Designing a minibinder against ribonuclease VapC

The target is ribonuclease VapC from Thermoproteota: MYTEYLLDASAIYPLLLELRERFIDYAHRFSVLDLTIYEVGNTLLKEFKRGRISNLRAIVELFNEIFSYVNIVRTHIDIPKIVELALNENLTFYDASYIYTARQLGIKLVTDDKDLLRFPESINTQTLIEILTRESEESR

The starting binder is: NSSAERRRALKELLKMLFDEAENKRRRRRRRGGDDDDDDVDSFFEEFGDFSPDEADEYLSILRRLRRR

Folding the sequences together gives this model.
Amino acid sequence: MYTEYLLDASAIYPLLLELRERFIDYAHRFSVLDLTIYEVGNTLLKEFKRGRISNLRAIVELFNEIFSYVNIVRTHIDIPKIVELALNENLTFYDASYIYTARQLGIKLVTDDKDLLRFPESINTQTLIEILTRESEESR
Amino acid sequence: NSSAERRRALKELLKMLFDEAENKRRRRRRRGGDDDDDDVDSFFEEFGDFSPDEADEYLSILRRLRRR
């Protein structure tokens, strides 16, 4: 399945905060990696252990439902090419996987991570929000 | 159909959660100076503190939508 925007974990939370329930209206245009789901799941556990989440079951089920509306990328993971990119750009394998995937799919990476924002494939979450808002206003 | 019904119910649940978080913020009144805004921290300030009754209601809605 093909979409317009690849989100990393750093993008999930600000997009939900700003778009609120409208996130679901745009979700069919979003992709994530399996890695993204692991990152969010680990954050939920950490925030629960820090005392920030009072009802873990509810928030876990909520995110599970949200992720059912987002495309999960199912491309082959090319370890040699991702390692080469990570070494050339001084990235972790995880960060390089986002850039590599955005390039392979020909879509933008949406991220607020400064290490990833320097790439031409990248836009930050505020830019995406402005794009989506402008589209809504022009459709009126 | 049940897919459109699930989508609408999820949107309603999200709206309810964000509206409640906003009401709690207004009652608490933020003090200036302590917000090193991390988007993760901001998000979990809004979603992290459900009442038990509200959590049960939301779980009931989600379980009904899955129909398993």

Nothing here comes from a binding measurement; every structure and outcome is a computed prediction.

1. Problem: Binder D41 forms a salt bridge with target R52 and lies near the like-charged E47, while binder R63 lies near target R57. Is D to E at position 41, with R to A at position 63, predicted to improve or worsen binding? Solution: Neither; it looks neutral, so the starting binder remains the baseline. E41 keeps the bridge and A63 makes no lasting contact. Both like-charge pairings disappear, suggesting that they cost little.

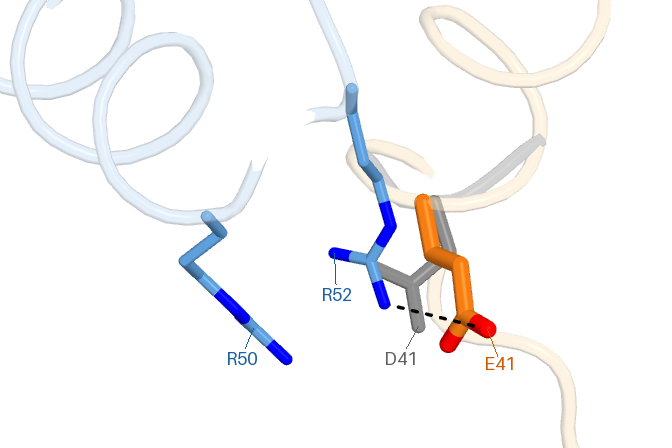
D to E at position 41 beside target R50 and R52, with the old side chain gray, the new one orange and target residues blue. Each close-up shows one of several predicted models, with close polar atoms joined by dashes; the text counts only contacts that most of the models share.

2. Problem: In helix 2, binder D39 touches target P14 near the acidic D112, and binder D41 pairs with target R52. Is binding expected to be better with D to N at position 39 and D to A at position 41? Solution: No, about the same, and the baseline stays. N39 keeps P14 and hydrogen-bonds to D112, while A41 only grazes R52. The new bond may offset the lost bridge, or both may matter little.

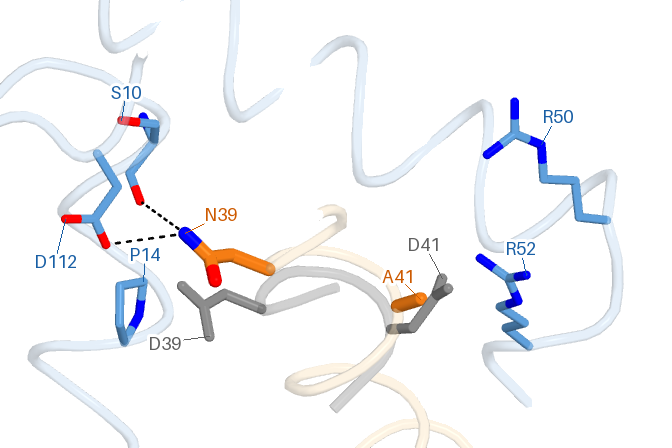
D to N at position 39 and D to A at position 41, with target P14, R52 and D112.

3. Problem: In helix 1, binder R6 forms a salt bridge with target E65, and binder F18 rests against target L16, L17 and R20. Would a design with R to K at position 6 and F to W at position 18 be predicted to bind less well than the baseline? Solution: Yes, far less well, and it is dropped. The binder cannot be placed reliably, so no contacts explain the loss. The larger tryptophan may not fit, but the shorter lysine could also contribute.

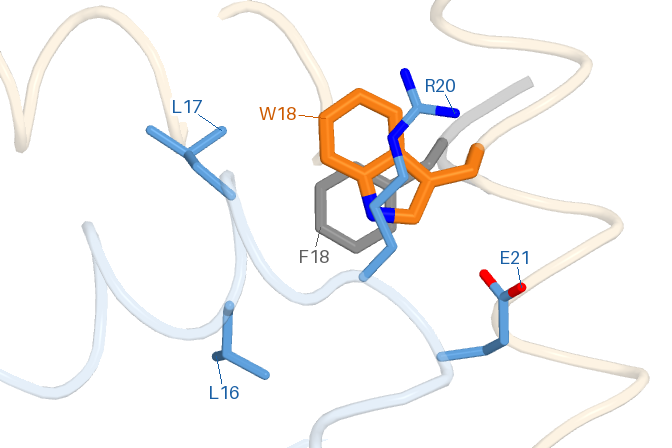
F to W at position 18, with target L16, L17, R20 and E21.

4. Problem: Binder V40, in helix 2, touches target Y13. What is the call on V to Y at position 40: keep, cut or indifferent? Solution: Indifferent; predicted binding is flat, so valine stays. Y40 retains Y13, reaches target T43 and E47, and hydrogen-bonds to E47. Binder F44 loses target I59, however, which may cancel the gain.

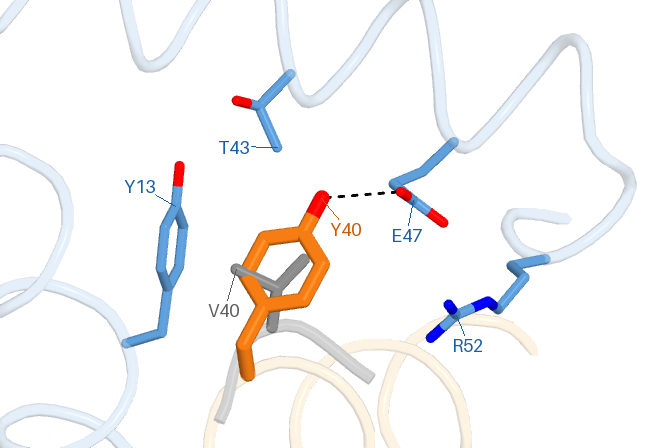
V to Y at position 40, with target Y13, T43, E47 and R52.

5. Problem: Binder L10, in helix 1, sits among target I24, E65, I66 and Y69. Does L to F at position 10 improve or worsen modelled binding? Solution: It improves it, and this design becomes the baseline. F10 keeps those neighbours and adds target L62. The larger ring probably fills this mostly hydrophobic patch better, although binder L14 loses target L62 and binder R7 loses polar contacts.

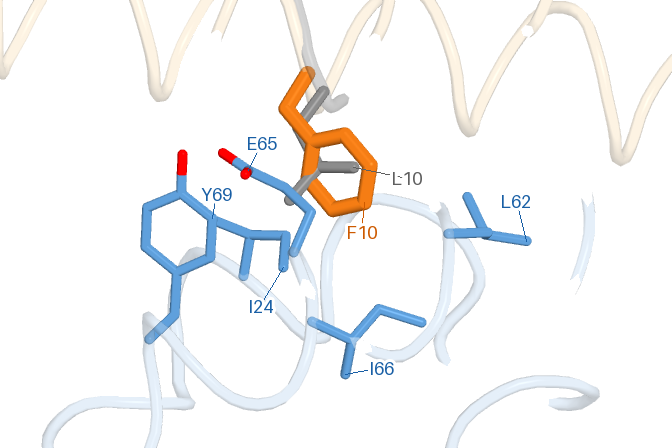
L to F at position 10, with target I24, L62, E65, I66 and Y69.

6. Problem: Binder K11 lies against target E21 and I24 and forms a salt bridge with D25. Binder L62, in helix 3, touches target E61 and E65. Is predicted binding better with K to I at position 11 and L to W at position 62? Solution: No, worse, so neither is kept. I11 still touches E21 and I24 but loses D25, and W62 touches only E65. Removing a positive charge from this acidic patch is a plausible cause, though the mutations are not tested separately.

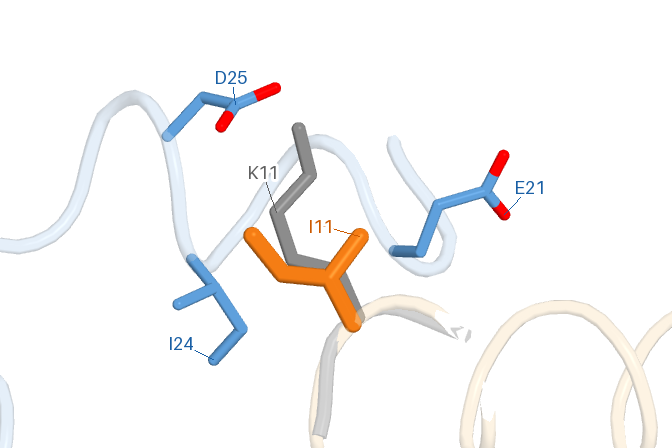
K to I at position 11, with target E21, I24 and D25.

7. Problem: Binder L14 contacts target E21 and I24, while binder R66 forms salt bridges with target E61 and E65. Would L to I at position 14, with R to K at position 66, be expected to weaken binding? Solution: Yes, and the baseline stands. I14 trades I24 for target R20, and K66 leaves the glutamates for target P14 and L17. Either the lost bridges or the altered helix 1 packing could be responsible.

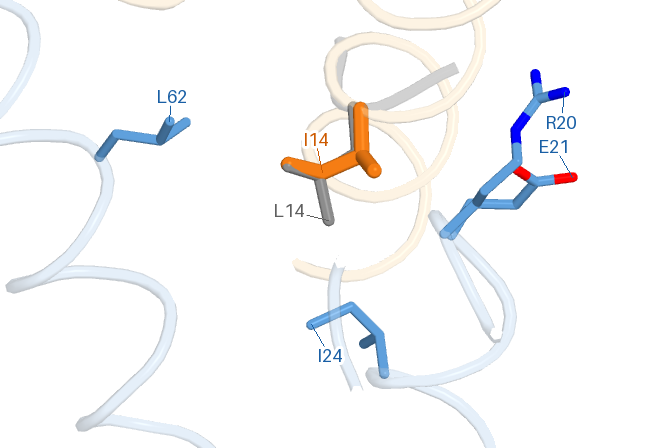
L to I at position 14, with target R20, E21, I24 and L62.

8. Problem: Binder F44, in helix 2, nestles among target Y13, T43, L44, E47, I53 and I59. Keep, cut or indifferent on F to M at position 44? Solution: Indifferent; computed binding is about level, and phenylalanine stays. M44 touches only E47, I53 and I59, so a flexible hydrophobic chain covering that part of the pocket may be enough.

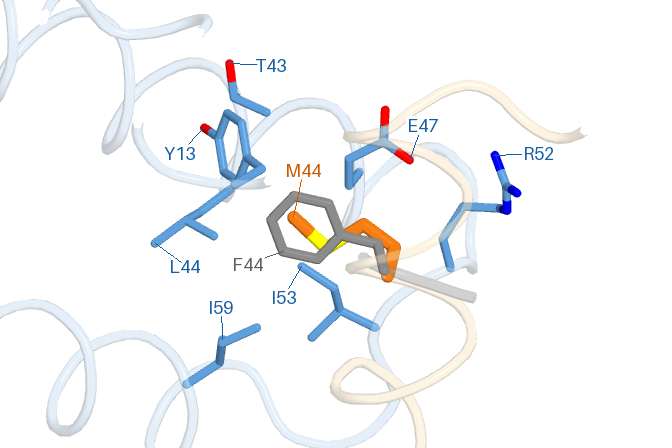
F to M at position 44, with target Y13, E47, I53 and I59.

9. Problem: Binder D39 touches target P14 near the like-charged D112, and binder V40 touches target Y13. Do D to A at position 39 and V to Y at position 40 improve or worsen predicted binding? Solution: They improve it, and both join the baseline. A39 keeps P14 without the repulsion, while Y40 spans target Y13, T43 and E47, hydrogen-bonding to E47. The tyrosine alone is neutral on the earlier baseline, so the gain may require the alanine or the combination.

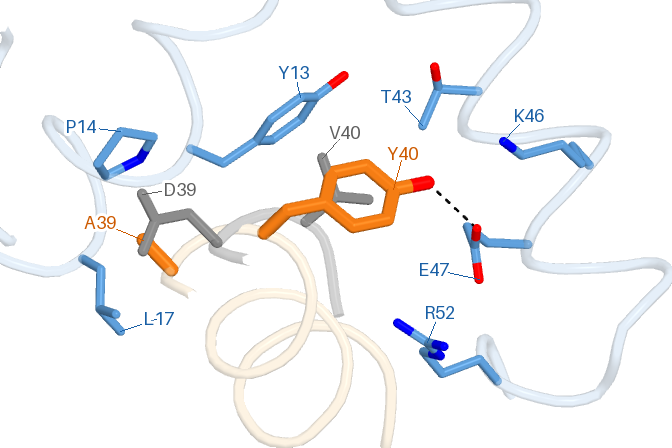
D to A at position 39 and V to Y at position 40, with target Y13, P14, T43 and E47.

10. Problem: Binder F10 contacts target I24, L62, E65, I66 and Y69, and binder L14 contacts target E21 and I24. Is binding expected to be better with F to H at position 10 and L to I at position 14? Solution: No, far worse, and both are discarded. H10 hydrogen-bonds to E65 and Y69 but loses I24, L62 and I66, while I14 keeps the leucine's partners and adds target L62. Polar bonds probably cannot replace the hydrophobic packing, though I14, also present in design 7, may share the blame.

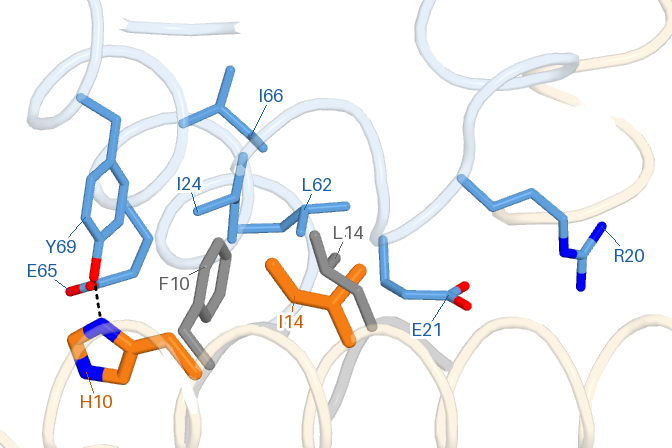
F to H at position 10 and L to I at position 14, with target E21, I24, L62, E65, I66 and Y69.

11. Problem: Binder L17, in helix 1, touches target L62, while the binder's terminal R68 has no stable partner. Would a design with L to I at position 17 and R to M at position 68 bind less well than the baseline? Solution: No, it is predicted to bind better, and it becomes the baseline. I17 touches the same leucine, M68 remains unengaged, and binder F18 loses its backbone hydrogen bond to target R20. These contacts do not explain the gain.

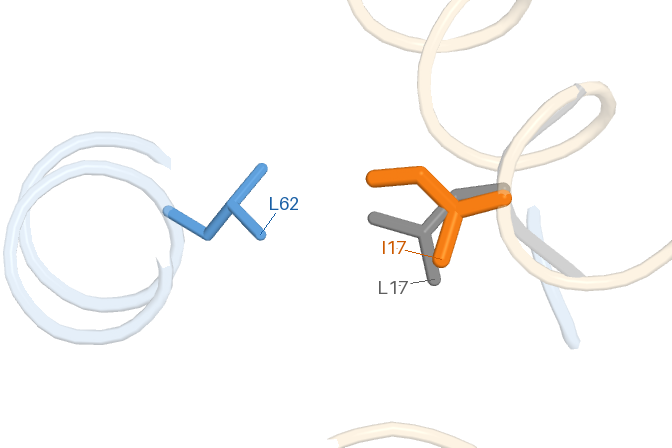
L to I at position 17, with target L62.

12. Problem: Binder R6 pairs with target E65, and binder A39 touches target P14. What is the call on R to H at position 6 with A to W at position 39: keep, cut or indifferent? Solution: Cut; modelled binding worsens. H6 hydrogen-bonds to target E65 and Y69, and W39 spreads over target P14, L17 and E18. The lost salt bridge may outweigh these contacts, or tryptophan may be too bulky here.

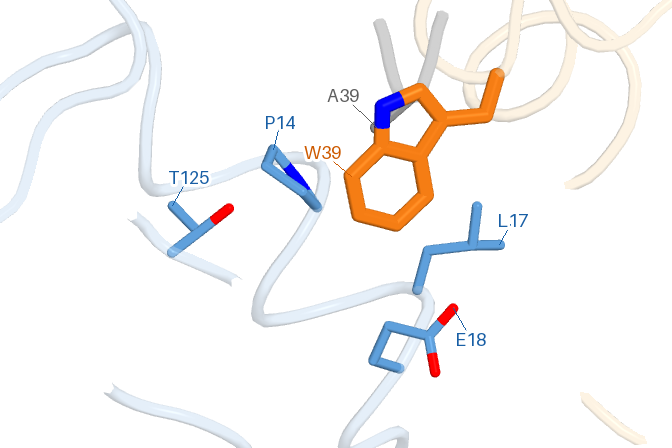
A to W at position 39, with target P14, L17, E18 and T125.

13. Problem: Binder R7 lies along target I24 and Y69 and forms a salt bridge with D25. Does R to A at position 7 improve or worsen predicted binding? Solution: Neither; it looks neutral, and arginine stays. A7 retains only Y69. The bridge seems dispensable, perhaps because binder K11 also pairs with D25.

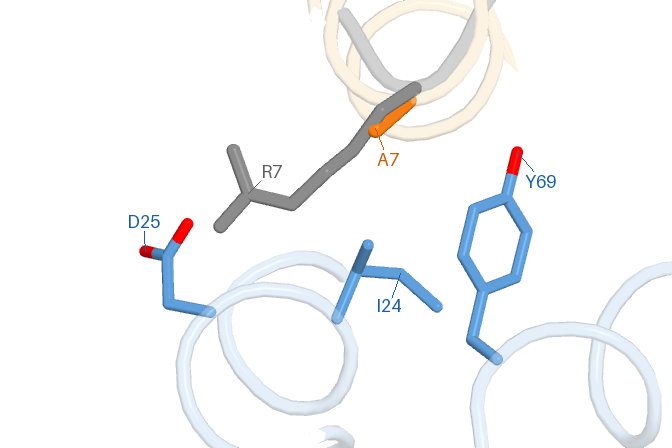
R to A at position 7, with target I24, D25 and Y69.

14. Problem: Binder F10 fills the patch around target I24, L62 and I66, and binder F18 touches target L16 and R20. Is computed binding better with F to H at position 10 and F to Y at position 18? Solution: No, far worse, so the baseline holds. H10 touches only target E65 and Y69, while Y18 keeps R20 and hydrogen-bonds to the L16 backbone. The parallel with design 10 points to lost hydrophobic packing at position 10, although neither design isolates it.

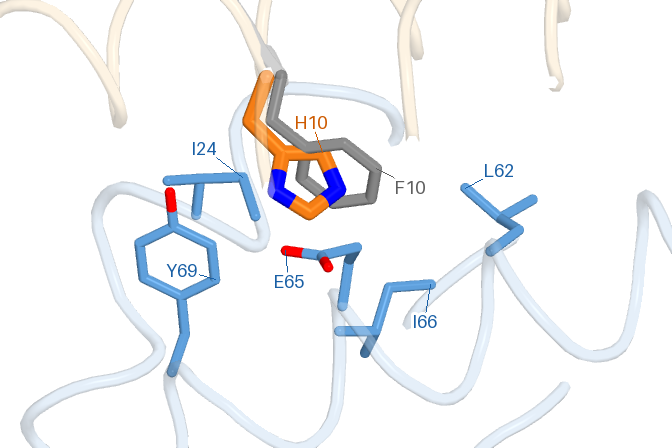
F to H at position 10, with target I24, L62, E65, I66 and Y69.

15. Problem: Binder F10 occupies that same patch, and binder F44 fills the pocket around target Y13, L44, I53 and I59. Would F to S at position 10, with F to A at position 44, be predicted to weaken binding? Solution: Yes, greatly, and both are rejected. S10 hydrogen-bonds to target E65 and Y69, and A44 merely brushes target R52. The binder shifts, and its A39 and Y40 lose contacts too, probably because such small side chains cannot anchor the two helices.

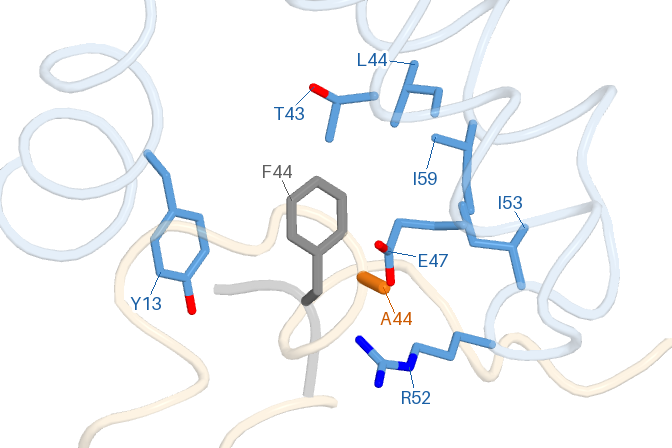
F to A at position 44, with target Y13, L44, R52, I53 and I59.

16. Problem: Binder F50, in a loop, touches target A58 and L62, and its backbone hydrogen-bonds to target S54. Binder P52, in helix 3, has no regular partner. Keep, cut or indifferent on F to I at position 50 with P to E at position 52? Solution: Indifferent; expected binding is flat, and the baseline stays. I50 keeps S54 and A58 but loses L62, while E52 hydrogen-bonds to target N55 and forms a salt bridge with R57. Polar gains may balance the lost packing.

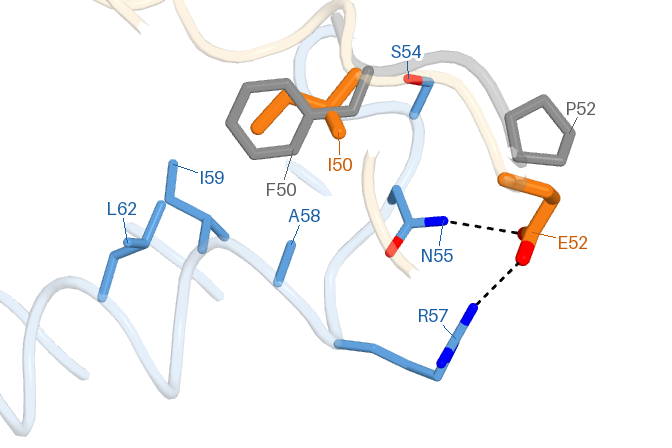
F to I at position 50 and P to E at position 52, with target S54, N55, R57, A58 and L62.

The best overall is design 11, which has a confidently modelled interface and is predicted to bind far better than the start. It carries L to F at position 10, L to I at position 17, D to A at position 39, V to Y at position 40 and R to M at position 68.

Its sequence is: NSSAERRRAFKELLKMIFDEAENKRRRRRRRGGDDDDDAYDSFFEEFGDFSPDEADEYLSILRRLRRM

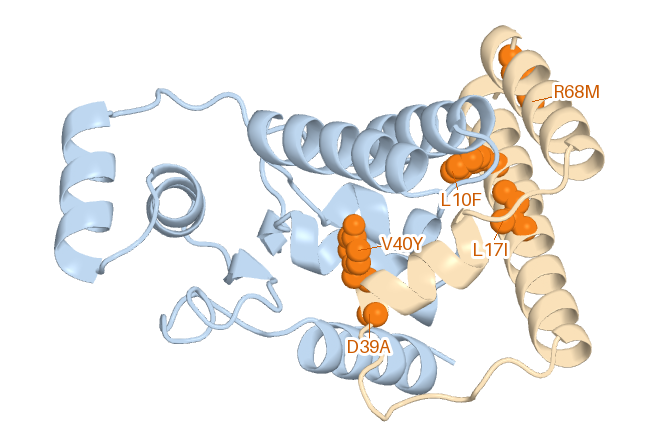
The whole final complex, with the target pale blue, the binder pale orange and side chains that differ from the start as orange spheres.

The predictions favor a binder with hydrophobic anchors, most clearly phenylalanine at position 10 against target I24, L62, I66 and Y69. Position 44 accepts phenylalanine or methionine against target I53 and I59, and binder F18, F43 and F47 extend the nonpolar face. Binder A39 with Y40, and I17 with M68, are favored as pairs. Around this core, the predictions favor keeping binder R6, K11 and R66 opposite target E65, D25 and E61, although that evidence comes from paired mutations. The salt bridges at positions 7 and 41 appear less important.

Above all, the predictions argue against histidine or serine at position 10. Alanine at 44, isoleucine at 14, tyrosine at 18, and tryptophan at 18, 39 or 62 also warrant caution, since they appear only in poorer designs, though never alone.